# Mutating a nanobody against a bacterial polyketide cyclase

The target was a bacterial polyketide cyclase.

Target sequence: MKNKNKLDGYEHLVKPHWSADELNNLKIVTGFLQTLRSLEFDSLLTEYGSHPYIQHNIGMENGVQGVVKEGRKALKQFPEFSIEAKHVYVDGEFVIIHSHMTAKAAHHGIDSRGLNVIDIWKVSDGKIVEHWDSIQPLDFGGRLFSLFTGGTVKNGNGRF

Starting nanobody, numbered sequentially rather than by an antibody scheme: QVQLQESGGGLVQAGGSLRLSCAASGSISGINIMGWYRQAPGKQRELLASIDSGGSTIYADSVKDRFTISRDNAKNTVYLQINSLKPEDTAVYYCNSGEGYKLLLLDEYWGQGTQVTVSS

All structures and binding outcomes here were predicted computationally, and none was measured.

## Design 1: S50T and D107G

With S50T and D107G, predicted affinity fell sharply. In the starting binder, Ser50 in CDR2 lay against target Leu144 and Phe148, and Asp107 in CDR3 formed a salt bridge with target Lys104. The variant could not be placed reliably. Glycine cannot make that bridge, a plausible cost, though threonine's added methyl may also have mattered.

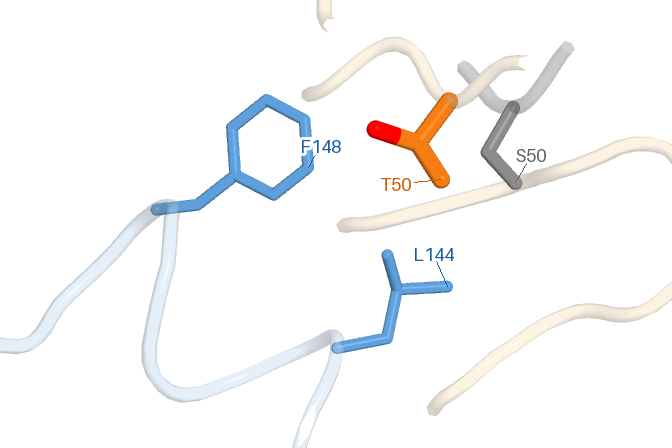
S50T near target Leu144 and Phe148, with the old side chain gray, the new one orange and target residues blue. Dashes in these pictures mark polar contacts in a single prediction; only those that persist from model to model count as bonds in the text.

## Design 2: Y101P and L106M

The model suggested that Y101P and L106M left affinity far lower than before. Binder Tyr101 had hydrogen-bonded to target Glu70 and rested on Lys73, Ala74 and Phe78, while binder Leu106 met target Phe78, Ala103 and Lys104. No dependable complex emerged. Proline removes both ring and hydroxyl, and may have distorted CDR3.

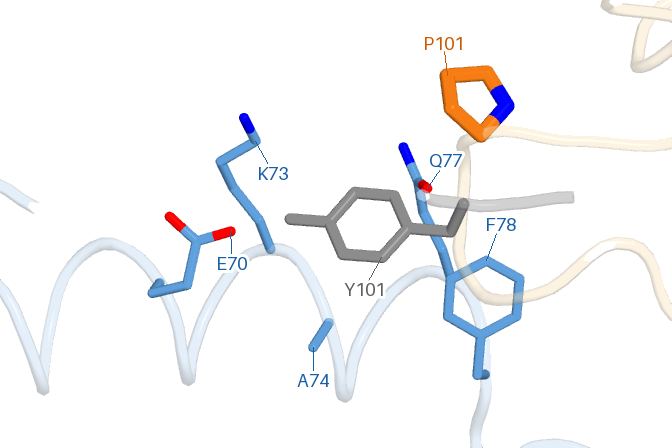
Y101P, overlaid on the earlier pose, near target Glu70, Lys73 and Phe78.

## Design 3: I58K and L103Y

Predicted binding under I58K and L103Y was impaired. Binder Ile58 in CDR2 had touched target Leu147 and Phe148, and binder Leu103 in CDR3 sat among target Leu115, Ile135, Pro137 and Ser146. The new pose was uncertain, but a charge beside nonpolar residues or a large ring in that recess could each have been unfavorable.

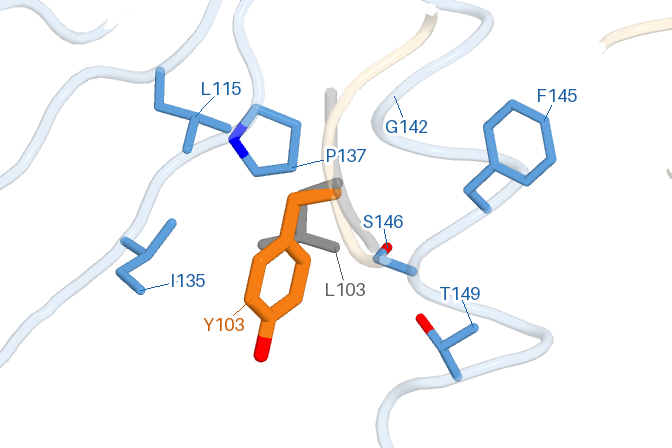
L103Y among target Leu115, Ile135, Pro137 and Ser146.

## Design 4: S50W and I58V

Computed binding strength for the S50W and I58V variant seemed far lower than for the running best, still the starting nanobody. Both original side chains had bordered target Phe148. Enlarging one and trimming the other may have spoiled that fit, though no trustworthy pose was available to show it.

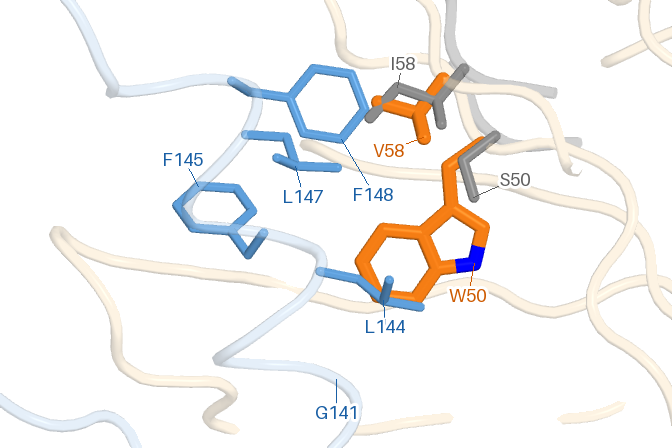
S50W and I58V near target Leu144, Leu147 and Phe148.

## Design 5: G98Y and L103H

With G98Y and L103H, predicted affinity rose greatly, and this design became the running best. Binder Gly98 in CDR3 had only grazed target Phe145, whereas tyrosine covered Phe140, Gly141, Leu144 and Phe145, a hydrophobic helix face well suited to a ring. Binder His103 gave up leucine's contacts with target Leu115 and Pro137, kept Ile135 and Ser146, and added a hydrogen bond to Ser146. Binder Leu104 also reached target Phe78. Either mutation, or both, could have supplied the gain.

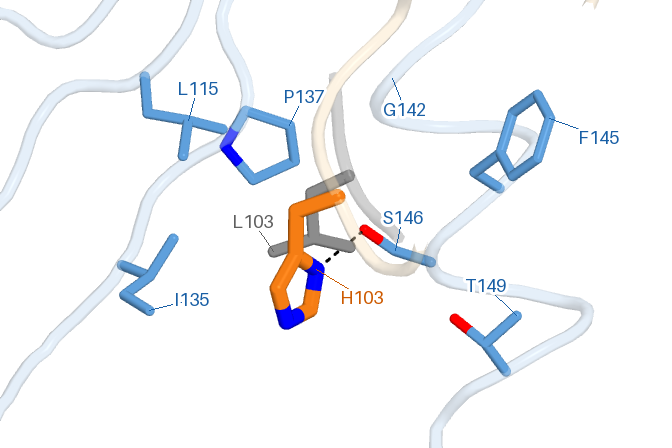
L103H among target Leu115, Ile135, Pro137 and Ser146.

## Design 6: D52G and Y98I

The model suggested that D52G and Y98I left affinity lower than the new running best. Binder Asp52 in CDR2 had leaned on target Phe148, which glycine scarcely reached. Of the target residues under tyrosine, binder Ile98 retained only Gly141. Both mutations thinned the packing on one helix, which probably explained the decline.

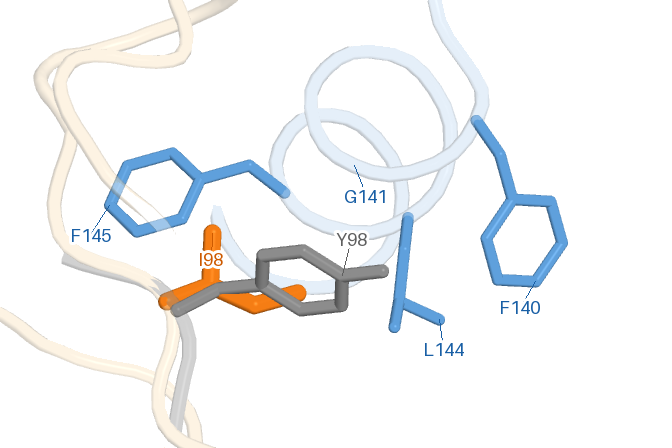
Y98I beside target Phe140, Gly141, Leu144 and Phe145.

## Design 7: Y98M and G100T

Modelled binding under Y98M and G100T was weakened. Binder Met98 held target Phe140 and Gly141 but lost Leu144 and Phe145, while Thr100, like the glycine before it, stayed peripheral. Binder Lys102 lost hydrogen bonds to target Gly59 and Thr149, and binder His103 traded target Ile135 for Phe145. A new backbone hydrogen bond from binder Leu106 to target Lys104 apparently did not compensate.

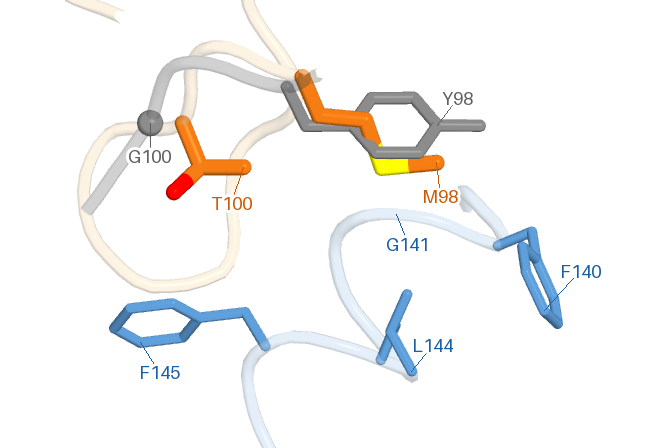
Y98M and G100T near target Phe140, Gly141, Leu144 and Phe145.

## Design 8: I58K and Y98G

Predicted binding strength for the I58K and Y98G variant seemed far below the running best, and its placement was unreliable. Glycine removed the ring covering target Phe140 and Phe145, while lysine brought charge to where binder Ile58 had met target Leu144 and Phe148. With both changed, the tyrosine's own contribution remained unresolved.

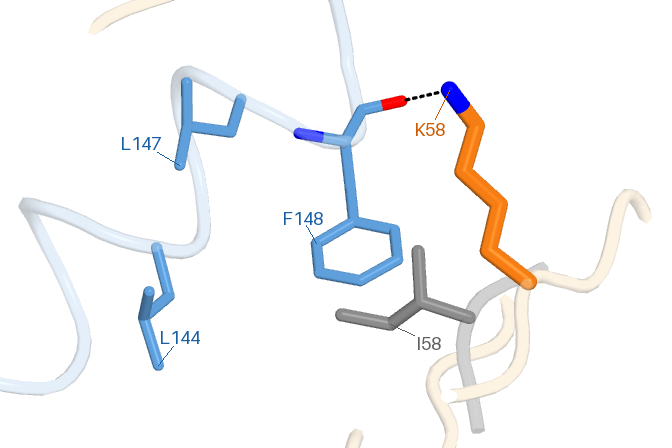
I58K near target Leu144, Leu147 and Phe148.

## Design 9: S50F and S56V

With S50F and S56V, computed affinity fell. Both CDR2 serines had touched target Phe148, as did their replacements. Binder Phe50 also reached target Phe140 and Leu144, but the binder's framework Tyr37 lost Phe140. The new ring may have displaced existing packing rather than adding to it.

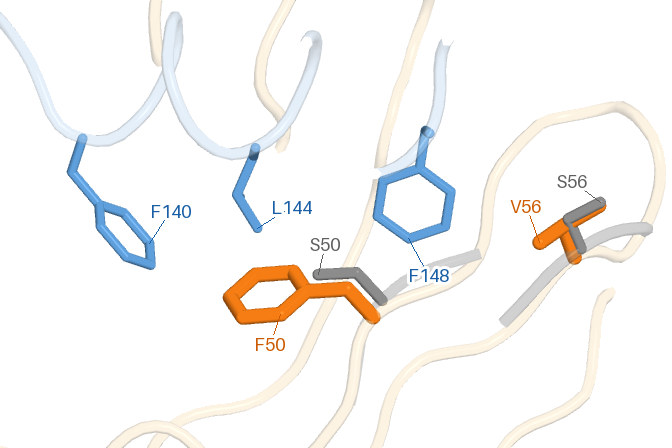
S50F and S56V near target Phe140, Leu144 and Phe148.

## Design 10: G100I and L104R

The model suggested that G100I and L104R left affinity much lower, with no credible pose. Binder Leu104 had occupied a largely nonpolar pocket of target Phe78, Phe81, Ala103, Gly114 and Leu115, probably a poor home for arginine. Binder Gly100 had made little contact, but isoleucine could have restricted the loop's backbone.

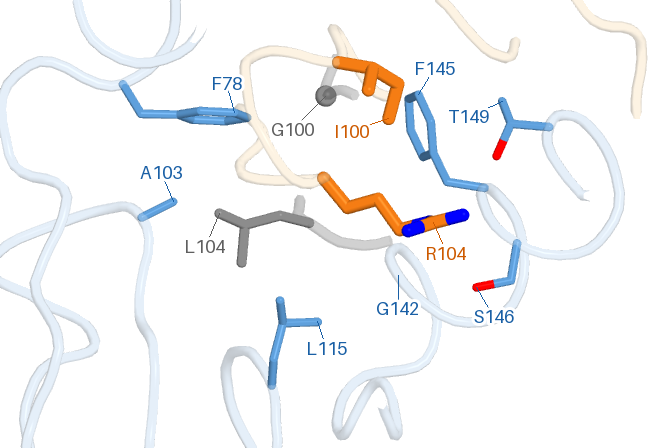
L104R and G100I, overlaid on the earlier pose, near target Phe78, Ala103, Leu115 and Phe145.

## Design 11: S50F and L104F

Predicted binding under S50F and L104F was severely impaired. Binder Phe50 again extended from target Phe148 to Phe140 and Leu144. Binder Phe104 gained target Met101 and Thr102 but left Phe78, and binder Lys102 lost its backbone hydrogen bond to target Thr149. The broader contacts did not explain the drop, although crowding might have.

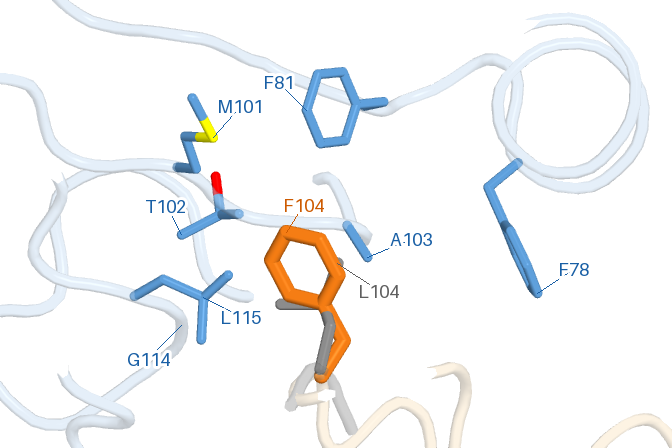
L104F among target Phe78, Phe81, Met101, Thr102 and Leu115.

## Design 12: S50W and I58M

Modelled binding strength for the S50W and I58M variant seemed far lower than for the running best. Binder Trp50 spread across target Phe140, Leu144 and Phe148, while binder Met58 kept target Phe148 and exchanged Leu144 for Leu147. The contacts offered no clear cause, but every larger residue tried at 50 had appeared in a poorer design, suggesting limited room.

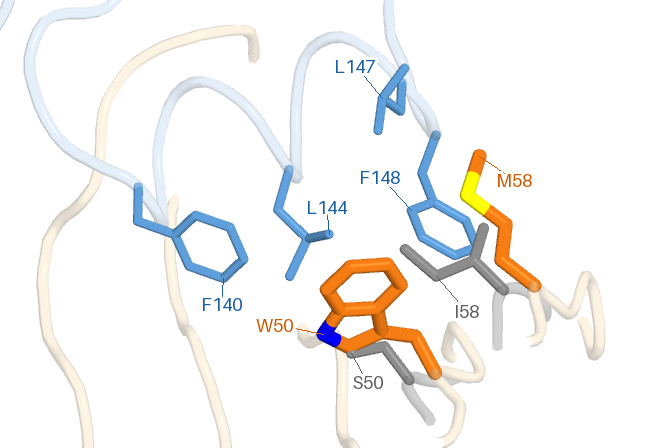
S50W and I58M near target Phe140, Leu144, Leu147 and Phe148.

## Design 13: Y98F and G100K

With Y98F and G100K, predicted affinity dropped steeply, and the binder's position became uncertain. Phenylalanine retained the ring that had covered target Phe140 and Phe145, losing only the hydroxyl. Lysine put a long, charged chain where binder Gly100 had skirted target Gln77, Phe78 and Phe145. That was the more drastic substitution, but neither was tested alone.

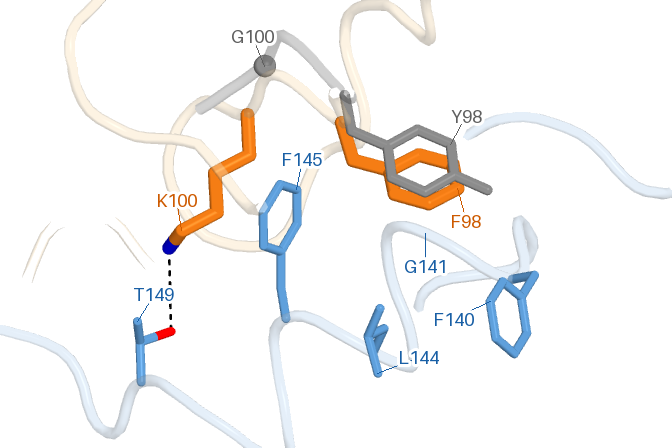
Y98F and G100K near target Phe140, Leu144, Phe145 and Thr149.

## Design 14: E99A and L104I

The model suggested that E99A and L104I left affinity lower than before. Binder position 99 only brushed target Phe145 with either side chain. Binder Ile104 kept target Phe78, Ala103 and Leu115 but lost Phe81 and Gly114, so leucine's shape may have suited the pocket better. The binder's backbone also lost the Lys102 hydrogen bond to target Thr149 and gained one from Leu106 to target Lys104.

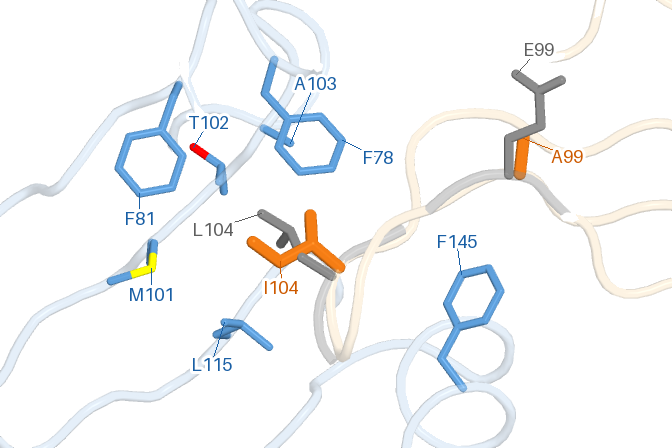
L104I and E99A near target Phe78, Phe81, Leu115 and Phe145.

## Design 15: Y98I and Y101F

Computed binding under Y98I and Y101F was greatly impaired. Binder Ile98 lost target Phe140, while binder Phe101 kept target Lys73 and Phe78 and swapped Gln77 for Ala74. Binder Lys102 gained contact with target Glu70 but lost its hydrogen bond to Thr149, and binder Leu104 left target Phe78. Tyr101 had shown no hydrogen bond in the running best, so the missing hydroxyl was not an evident cause.

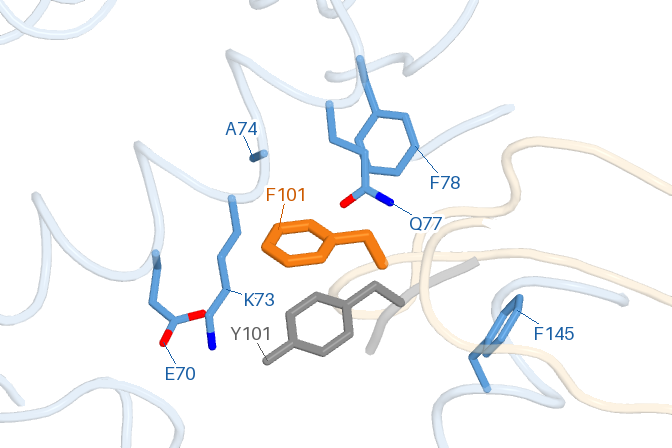
Y101F near target Glu70, Lys73, Ala74, Gln77 and Phe78.

## Design 16: I33N and Y98R

Predicted binding strength for the I33N and Y98R variant seemed far below the running best. Binder Ile33 in CDR1 had nestled against target Leu144, Phe145 and Phe148, next to the patch under binder Tyr98. No convincing complex was found, plausibly because polar and charged groups now faced this oily surface.

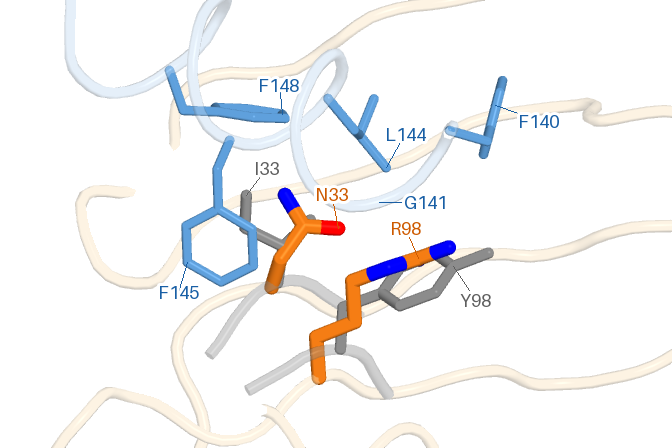
Y98R and I33N, overlaid on the earlier pose, near target Phe140, Leu144, Phe145 and Phe148.

## Design 17: I58L and L106V

With I58L and L106V, predicted affinity rose, and both mutations were kept. Binder Leu58 retained target Phe148 but released Leu144. Binder Val106 added target Ala103 to leucine's contacts with Phe78 and Lys104, while binder Leu104 exchanged target Phe78 for Thr102. The smaller valine may have let CDR3 settle better, though these modest shifts did not clearly account for the gain.

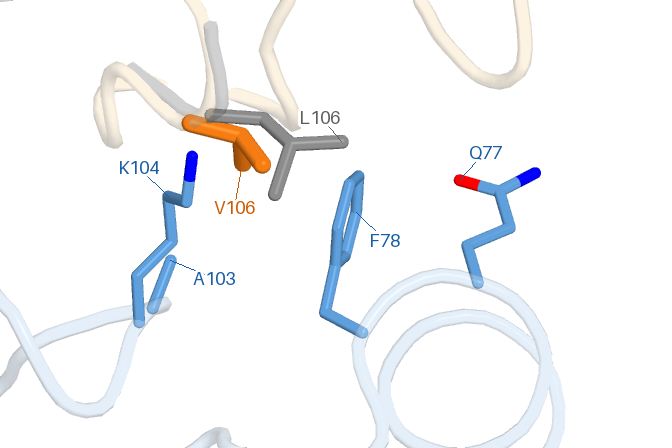
L106V near target Gln77, Phe78, Ala103 and Lys104.

## The resulting nanobody

Design 17 was the overall best, carrying I58L, G98Y, L103H and L106V. It was predicted to bind far better than the start, with moderate confidence in the interface.

Final sequence: QVQLQESGGGLVQAGGSLRLSCAASGSISGINIMGWYRQAPGKQRELLASIDSGGSTLYADSVKDRFTISRDNAKNTVYLQINSLKPEDTAVYYCNSYEGYKHLLVDEYWGQGTQVTVSS

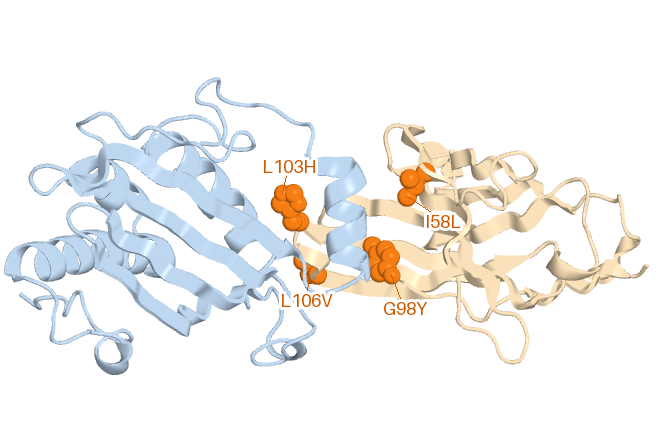
The final complex, with the target pale blue, the binder pale orange and the mutated side chains as orange spheres.

## What this target wants from a binder

The predictions favored hydrophobic cover for the target helix bearing Phe140, Leu144, Phe145 and Phe148. Binder Tyr98, Ile33 and Leu58 supplied it, supported by Ile31, Tyr37 and Leu47, with a small serine at 50.

In the binder's CDR3, they favored leucine at 104 for the pocket around target Phe81 and Leu115, histidine at 103 to hydrogen-bond with target Ser146, and compact valine at 106. Binder Tyr101 and Lys102 engaged target Glu70, and binder Asp107 paired with target Lys104.

They disfavored designs with bulk at binder position 50, side chains at 100, proline at 101, replacements for Tyr98, or positive charge at 58 or 104. Touching more target residues did not by itself improve predicted binding. Because all mutations came in pairs, each positional preference remained an inference.